Mutating a minibinder against a halobacterial output domain

The target was the Halobacterial output domain-containing protein.

Target sequence: MDQFCSIPANPEITESLSPIEFDGETDSFQATYDNTRDSTSLAIVSVVATALDRAPRSLTPLQSVIETDALDKLATESATGFGTCDNISFEYEGFTITVTSEDVIEANPIEGA

Starting binder sequence: NPKYTEEAKKIKDKLYDLLVELGKKDGVSEDDVEYIYLYMVNYTPPEKWEKILKLLKKNFLKIFKKILKKKKKKQ

Co-folded model of the target and the binder:
Amino acid sequence: MDQFCSIPANPEITESLSPIEFDGETDSFQATYDNTRDSTSLAIVSVVATALDRAPRSLTPLQSVIETDALDKLATESATGFGTCDNISFEYEGFTITVTSEDVIEANPIEGA
Amino acid sequence: NPKYTEEAKKIKDKLYDLLVELGKKDGVSEDDVEYIYLYMVNYTPPEKWEKILKLLKKNFLKIFKKILKKKKKKQ
């Protein structure tokens, strides 16, 4: 009975992020957050850092990959039902990152990586 | 990213070191320093980090308060 499937979020950069869990059906690391309490961009950094077992400051800064202010705005608009945005997806640190309108962050390892 | 160069990484490390130093001097918690650092490097493109380093030397408490306010945390 090993308890390695649920990893606590880093409290230094997020307050609402759930423990990070691996979902064998989607082959992804997943967590939920509250986009009114935490920024989407820093929540993503926390999920990926946890999945890689690395300090968040050791990752490539997310801004070097995607416009983080724009990402945060899109995630908020998607969650409110305005803008009719589907999922937001991009690649970061060897994962395909998906942010859903239901405040779920998924990090799927890129195959062949 | 062509702008996330080895030179930019050195400035990023100097930025972290400066924030730690200023945080200790002004009694800012280690958790708040880490948050401020991660906010700065994750929301600012690499080519602007040197400017931020200079601004911190002059205005660090004002910048700290501004970033912590953006944390969206409410009392």
């Amino acid at each position: 009975m090993d308890q390695f499937c649920s990893i606590p979020a880093n409290p230094e950069i997020t307050e609402s992020l759930s423990p990070i869990e691996f979902d064998g059906e989607t082959d992804s690391f997943q967590a939920t957050y509250d986009n009114t309490r935490d920024s989407t961009s820093l929540a993503i950094v926390s999920v990926v850092a946890t999945a890689l077992d690395r300090a968040p400051r050791s990752l490539t800064p997310l801004q070097s990959v995607i416009e983080t202010d724009a990402l945060d705005k899109l995630a908020t608009e998607s969650a409110t039902g305005f803008g009719t945005c589907d999922n937001i997806s991009f690649e970061y640190e060897g994962f395909t990152i998906t942010v859903t309108s239901e405040d779920v962050i998924e990090a799927n390892p890129i195959e062949g990586a | 990213n062509p702008k996330y160069t080895e030179e930019a990484k050195k400035i990023k490390d100097k930025l972290y070191d400066l924030l730690v130093e200023l945080g200790k001097k002004d009694g800012v918690s280690e958790d708040d320093v880490e948050y401020i650092y991660l906010y700065m490097v994750n929301y600012t493109p690499p080519e602007k980090w040197e400017k931020i380093l200079k601004l911190l030397k002059k205005n660090f408490l004002k910048i700290f308060k501004k970033i912590l306010k953006k944390k969206k945390k409410k009392q």

All structures and outcomes described here were predicted by a model, and none was tested in the laboratory.

The first design introduced N1S and Y37F into the binder, and predicted affinity rose. N1 had hydrogen-bonded to the backbone of target S64, whereas S1 made no steady contact. On helix 2, F37 lay against target R57 as the tyrosine had, suggesting that the ring sufficed without its hydroxyl. Binder K12 also gained a hydrogen bond to the R57 backbone. Neither mutation could be credited alone, and both entered the parent sequence, the best design so far and the base for further mutations.

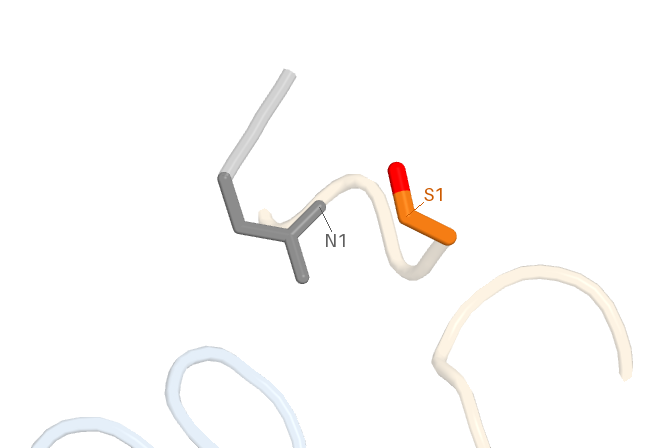
N1S, with the old binder laid onto the new pose and no target residue near enough to draw; close-ups show old side chains in gray, new ones in orange and target residues in blue. In every panel, a dashed line is a polar contact in that particular model; the discussion ignores those that don't recur across predictions.

With Y16F and Y43L, the modelled interface deteriorated sharply. F16, on helix 1, kept its contact with target R57, though binder K12 lost its new hydrogen bond. Y43, on helix 2, had hydrogen-bonded to target S39 and D72 while resting against S41, L42, T68, D69 and D72. Leucine, shorter and without a hydroxyl, touched only L42 and T68, and neighbouring binder N42 lost its backbone hydrogen bond to T68. Position 43 was the likelier cause, and the pair was discarded.

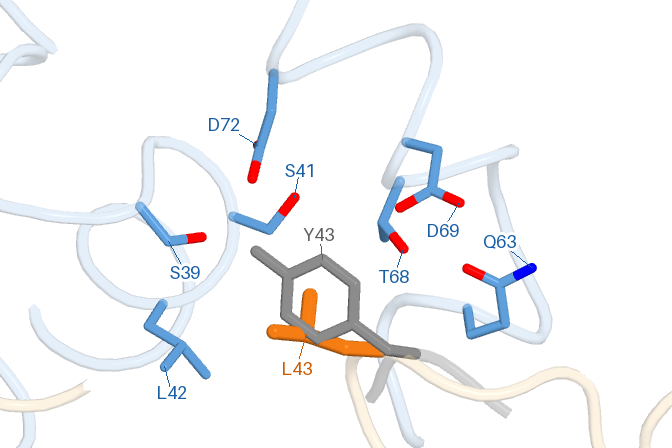
Y43L beside target S39, S41, L42, T68, D69 and D72.

Y43N with K74R made the binder far less likely to bind, by the model. No reliable pose emerged, so the new contacts could not be read. K74, in the C-terminal tail, had touched only target T36. Asparagine can form hydrogen bonds but lacks tyrosine's reach and broad ring, which again pointed to position 43. The parent sequence stayed.

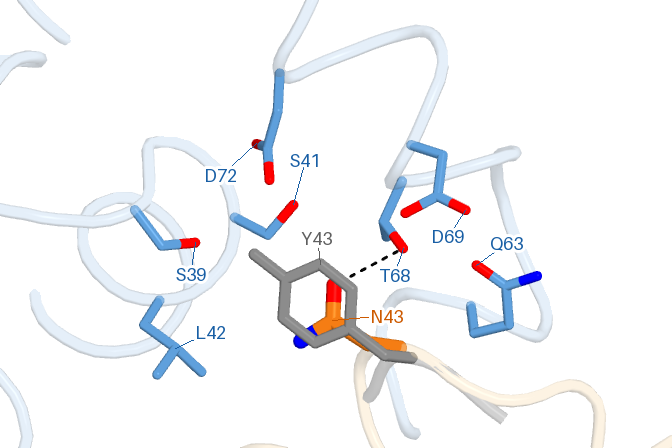
Y43N with target residues including S39, L42, T68 and D72.

The next design, E34R with L38F, underperformed badly in silico and could not be placed on the target with confidence. On helix 2, E34 had formed a salt bridge with target R57, and L38 had nestled against target I13, P56 and R57. Arginine may have turned attraction into repulsion, phenylalanine may have been too bulky, or both. Neither was kept.

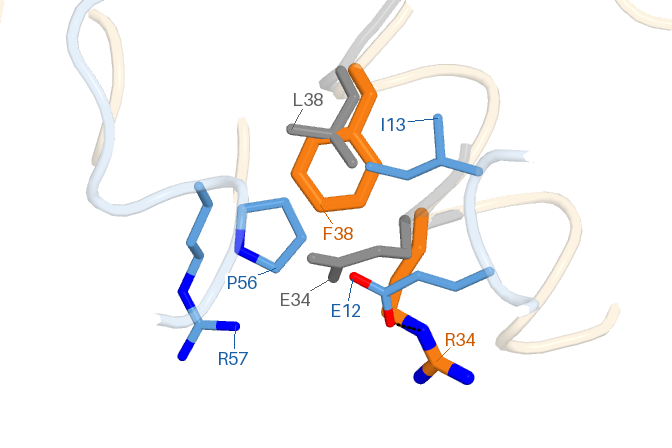
L38F and E34R near target E12, I13, P56 and R57.

Y16R and F37W together were expected to reduce affinity greatly, and the model again found no convincing pose. Both original rings had leaned on target R57, whose flat, charged end suits aromatic partners. A positive charge at 16 or a larger ring at 37 could have spoiled that arrangement. Both mutations were dropped.

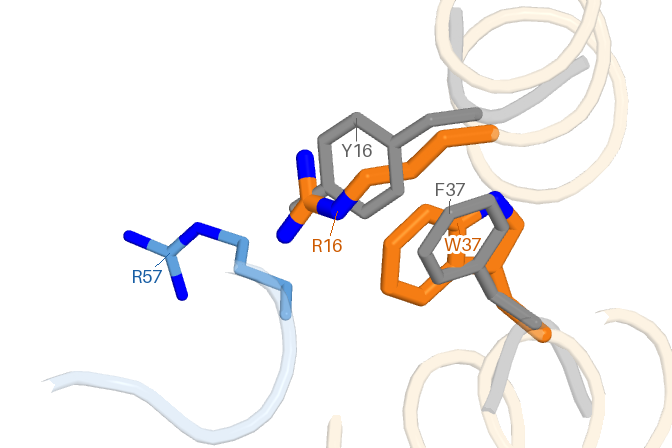
Y16R and F37W around target R57.

When D31S was paired with I36V, the modelled interface improved. D31, on helix 2, had pressed against target E12, bringing like charges together, whereas neutral serine only grazed it. Position 36, on the same helix, made no steady contact with either side chain. Relief of repulsion was the plausible explanation, though it was not isolated. Both mutations joined the parent sequence.

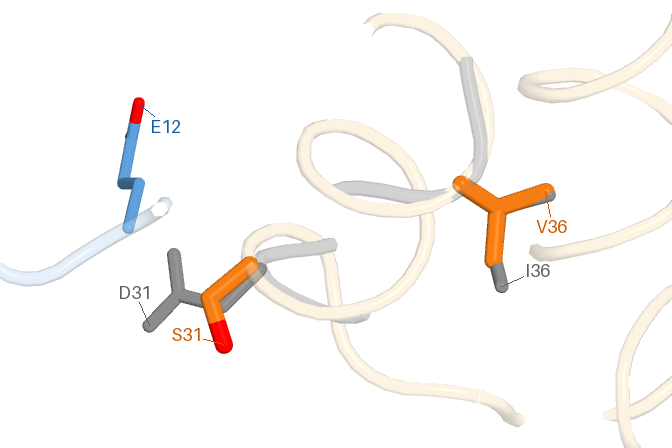
D31S and I36V, with target E12.

K71R and Q75E left predicted affinity about level. K71, on helix 4, had only brushed target E12 and E15, while arginine hydrogen-bonded to the E12 backbone. In the tail, E75 lost the hydrogen bond that glutamine had made to target E15, and binder K74 lost contact with target R37. These changes either cancelled or mattered little, and the parent sequence stood.

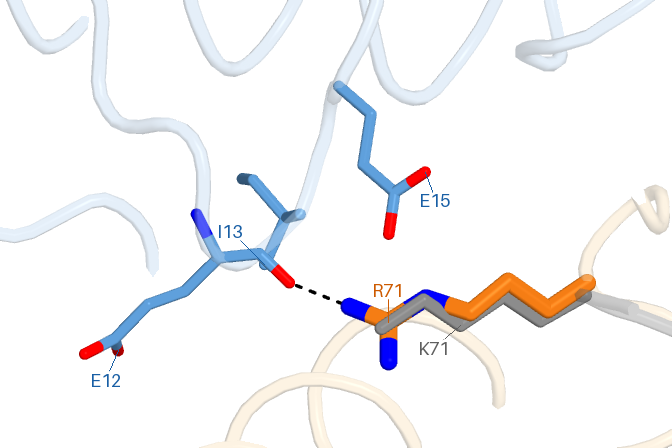
K71R beside target E12, I13 and E15.

A design carrying W49F and L55E, both on helix 3, outperformed the parent sequence in silico. F49 rested on target P61 as tryptophan had, a common pairing of aromatic and proline rings. Position 55 had no steady target contact before or after, and binder S1 lost a passing contact with target S64. The contacts did not explain the gain. Both mutations were carried forward.

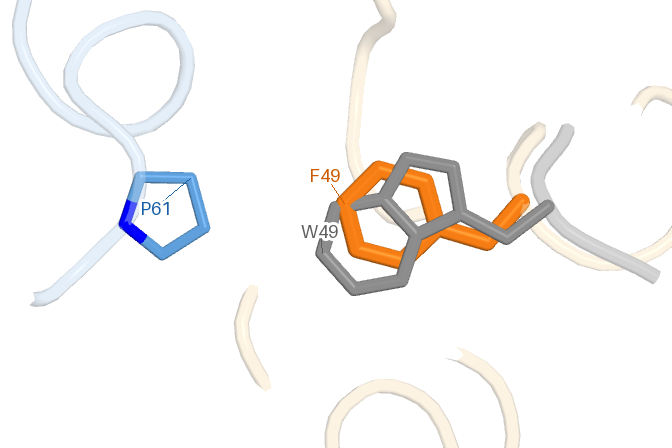
W49F next to target P61.

D26E with K71R performed much like the new parent sequence in silico. Position 26, on helix 1, stayed clear of the target. R71 again bonded to the backbone of target E12, while binder S31 lost its touch on that residue. The added hydrogen bond brought no net benefit, and neither mutation was adopted.

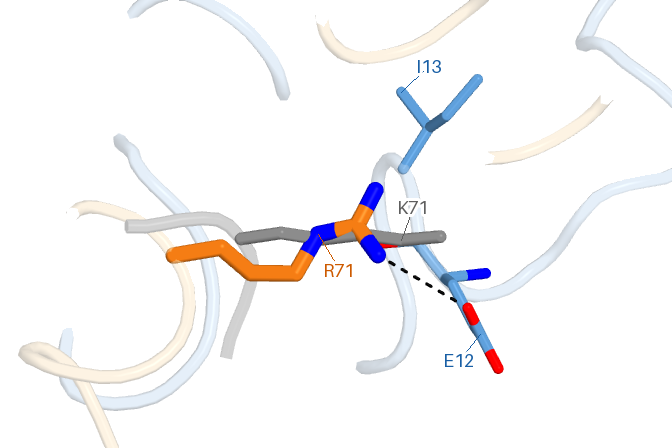
K71R near target E12 and I13.

Predicted affinity fell steeply with L38Y and K73N. Y38 touched the same target residues as leucine, I13, P56 and R57, and tail position 73 made no steady contact in either form. Binder K71 even gained a salt bridge to target E15, and contact with target E12 passed from binder S31 to E34. These shifts did not account for the fall, but the earlier L38F design suggested that an aromatic ring fitted poorly at 38. The design was set aside.

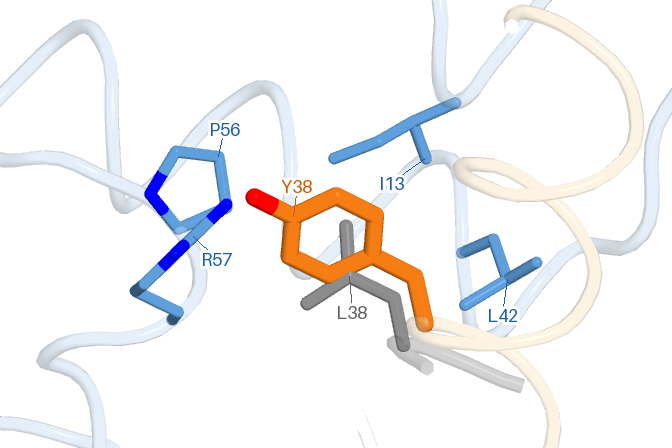
L38Y among target I13, L42, P56 and R57.

Combining K71R with K73A left the binder about as likely to bind, by the model. R71 once more hydrogen-bonded to the backbone of target E12 as binder S31 lost contact with it, and A73 made no steady contact. The pair was not retained, but the apparent dispensability of K73 strengthened the case against Y38 in the previous design.

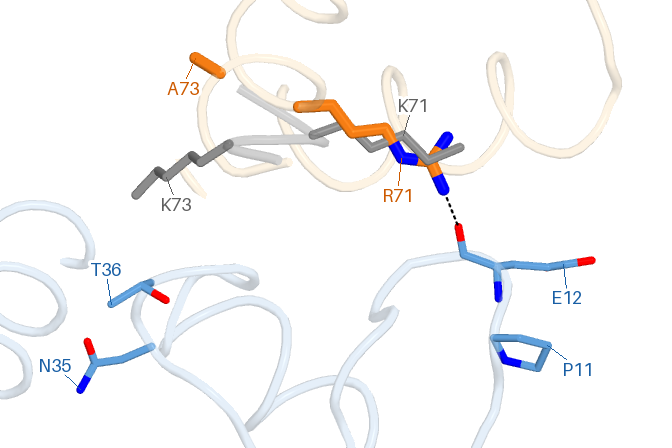
K71R and K73A, with target P11, E12, N35 and T36.

I67V with K73A was expected to have little effect on affinity. Neither position 67, on helix 4, nor position 73 touched the target steadily before or after. Trimming these side chains apparently cost the interface nothing, and the parent sequence remained.

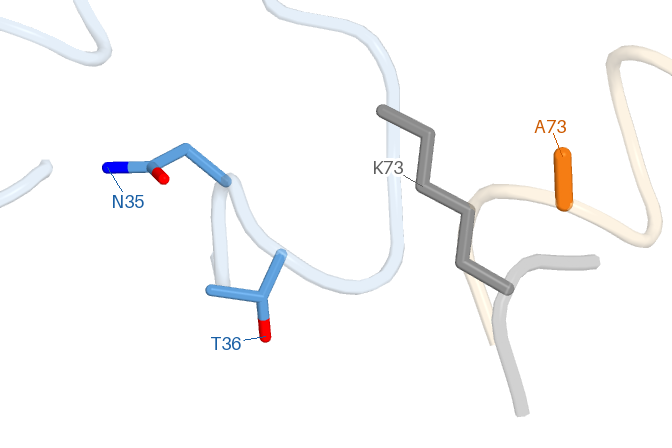
K73A near target N35 and T36.

The modelled interface held steady under F37Y and L38M. The restored tyrosine lay on target R57, and methionine kept leucine's contacts with target I13, P56 and R57. Binder K12 gained contact with target P61, and E34 replaced S31 against target E12. Flexible methionine probably adapted to a space that rigid rings could not, while position 37 seemed to accept either ring. The mutations were not carried forward.

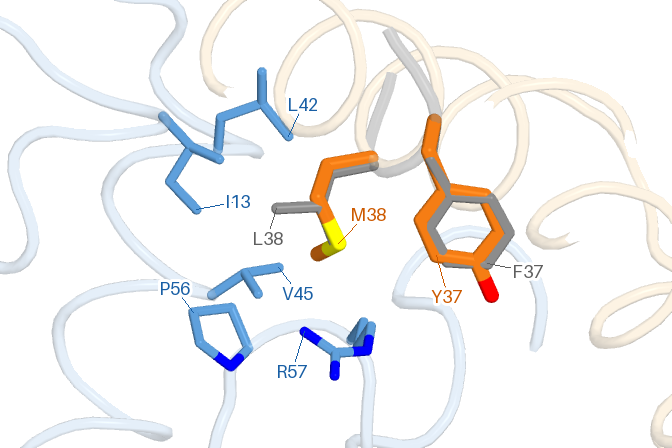
L38M and F37Y with target I13, L42, V45, P56 and R57.

E34L and K71Q lowered predicted affinity. By then binder E34 only skimmed target R57, and leucine lay against target E12 instead. Q71 brushed target E15 and R37, where lysine had brushed E12. Losing a negative charge near R57 may have mattered even without a steady salt bridge, consistent with the E34R design, though Q71 could have contributed. Both were rejected.

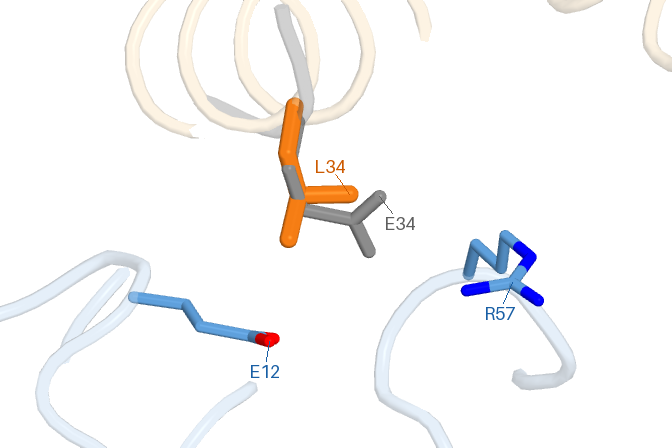
E34L with target E12 and R57.

The design with N42H and Y43N underperformed in silico. On helix 2, N42 had hydrogen-bonded to the backbone of target L62 and, through its own backbone, to target T68. Histidine kept the L62 bond, lost the T68 bond, added backbone bonds with target P56 and Q63, and lay against V45, L59, P61 and L62. Binder N43, however, offered just a hydrogen bond to T68 in place of tyrosine's network. The decline was milder than with the earlier Y43N design, so histidine may have compensated partly, but the parent sequences and companion mutations differed. Neither mutation was kept.

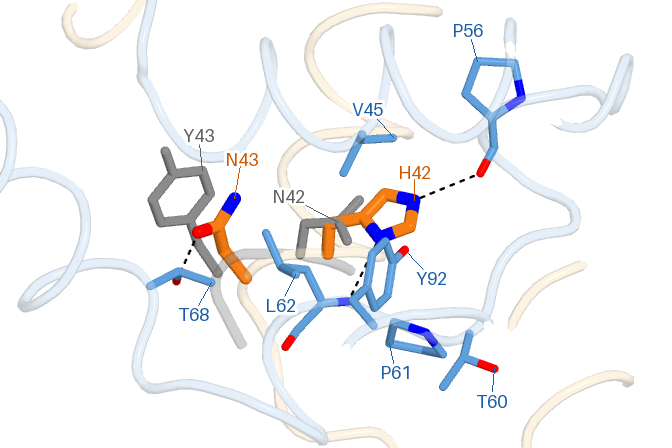
N42H and Y43N among target V45, P56, T60, P61, L62, T68 and Y92.

Y4Q with Y43R made the binder much less likely to bind, by the model, and yielded no trustworthy pose. Y4, in the N-terminal loop, had covered target T60 and P61. Arginine at 43 might have seemed suited to target D69 and D72, but it probably could not reproduce tyrosine's fit. The loss of Y4 may also have contributed, and the parent sequence was unchanged.

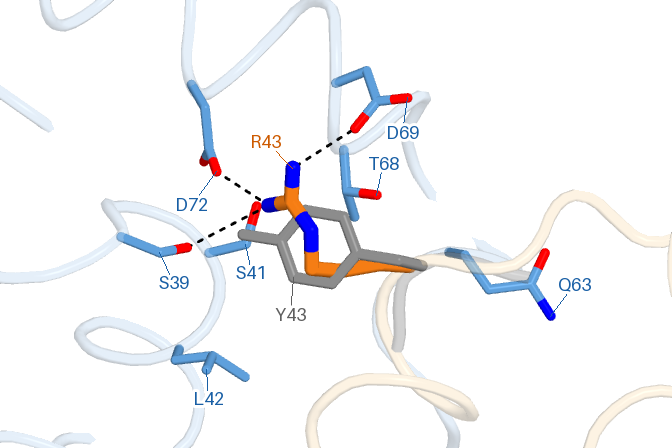
Y43R beside target S39, S41, L42, T68, D69 and D72.

The best design overall was the one that added W49F and L55E to N1S, Y37F, D31S and I36V. It far outperformed the starting binder in silico, and its interface was predicted with confidence.

Final binder sequence: SPKYTEEAKKIKDKLYDLLVELGKKDGVSESDVEYVFLYMVNYTPPEKFEKILKELKKNFLKIFKKILKKKKKKQ

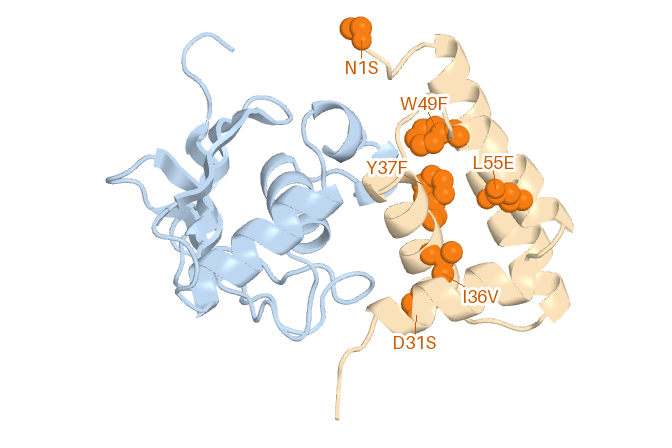
The final complex, with the target in pale blue, the binder in pale orange and side chains that differ from the start as orange spheres.

The predictions favored an interface built on binder helix 2, although mutations always came in pairs and single-position lessons remained inferences. The clearest preference was for tyrosine at 43, with its ring against target L42 and T68 and its hydroxyl bonding to S39 and D72. Every design with leucine, asparagine or arginine there fared worse. Position 38 suited a non-aromatic hydrophobic side chain, leucine or methionine, against target I13, P56 and R57. Binder N42 supplied hydrogen bonds to target L62 and T68, and Y35 covered target I13 and L42, though it was never varied.

Around this core, the model favored aromatic rings on target R57, from Y16 and a phenylalanine or tyrosine at 37, and on target P61, from Y4 and F49. It also favored neutral serine at 31 beside target E12, and glutamate at 34 near R57. The predictions argued against replacing Y43, putting a ring at 38, placing an acid at 31, or crowding R57 with positive charge or extra bulk. An added hydrogen bond from position 71 and small side-chain trims at 67 and 73 brought no predicted gain.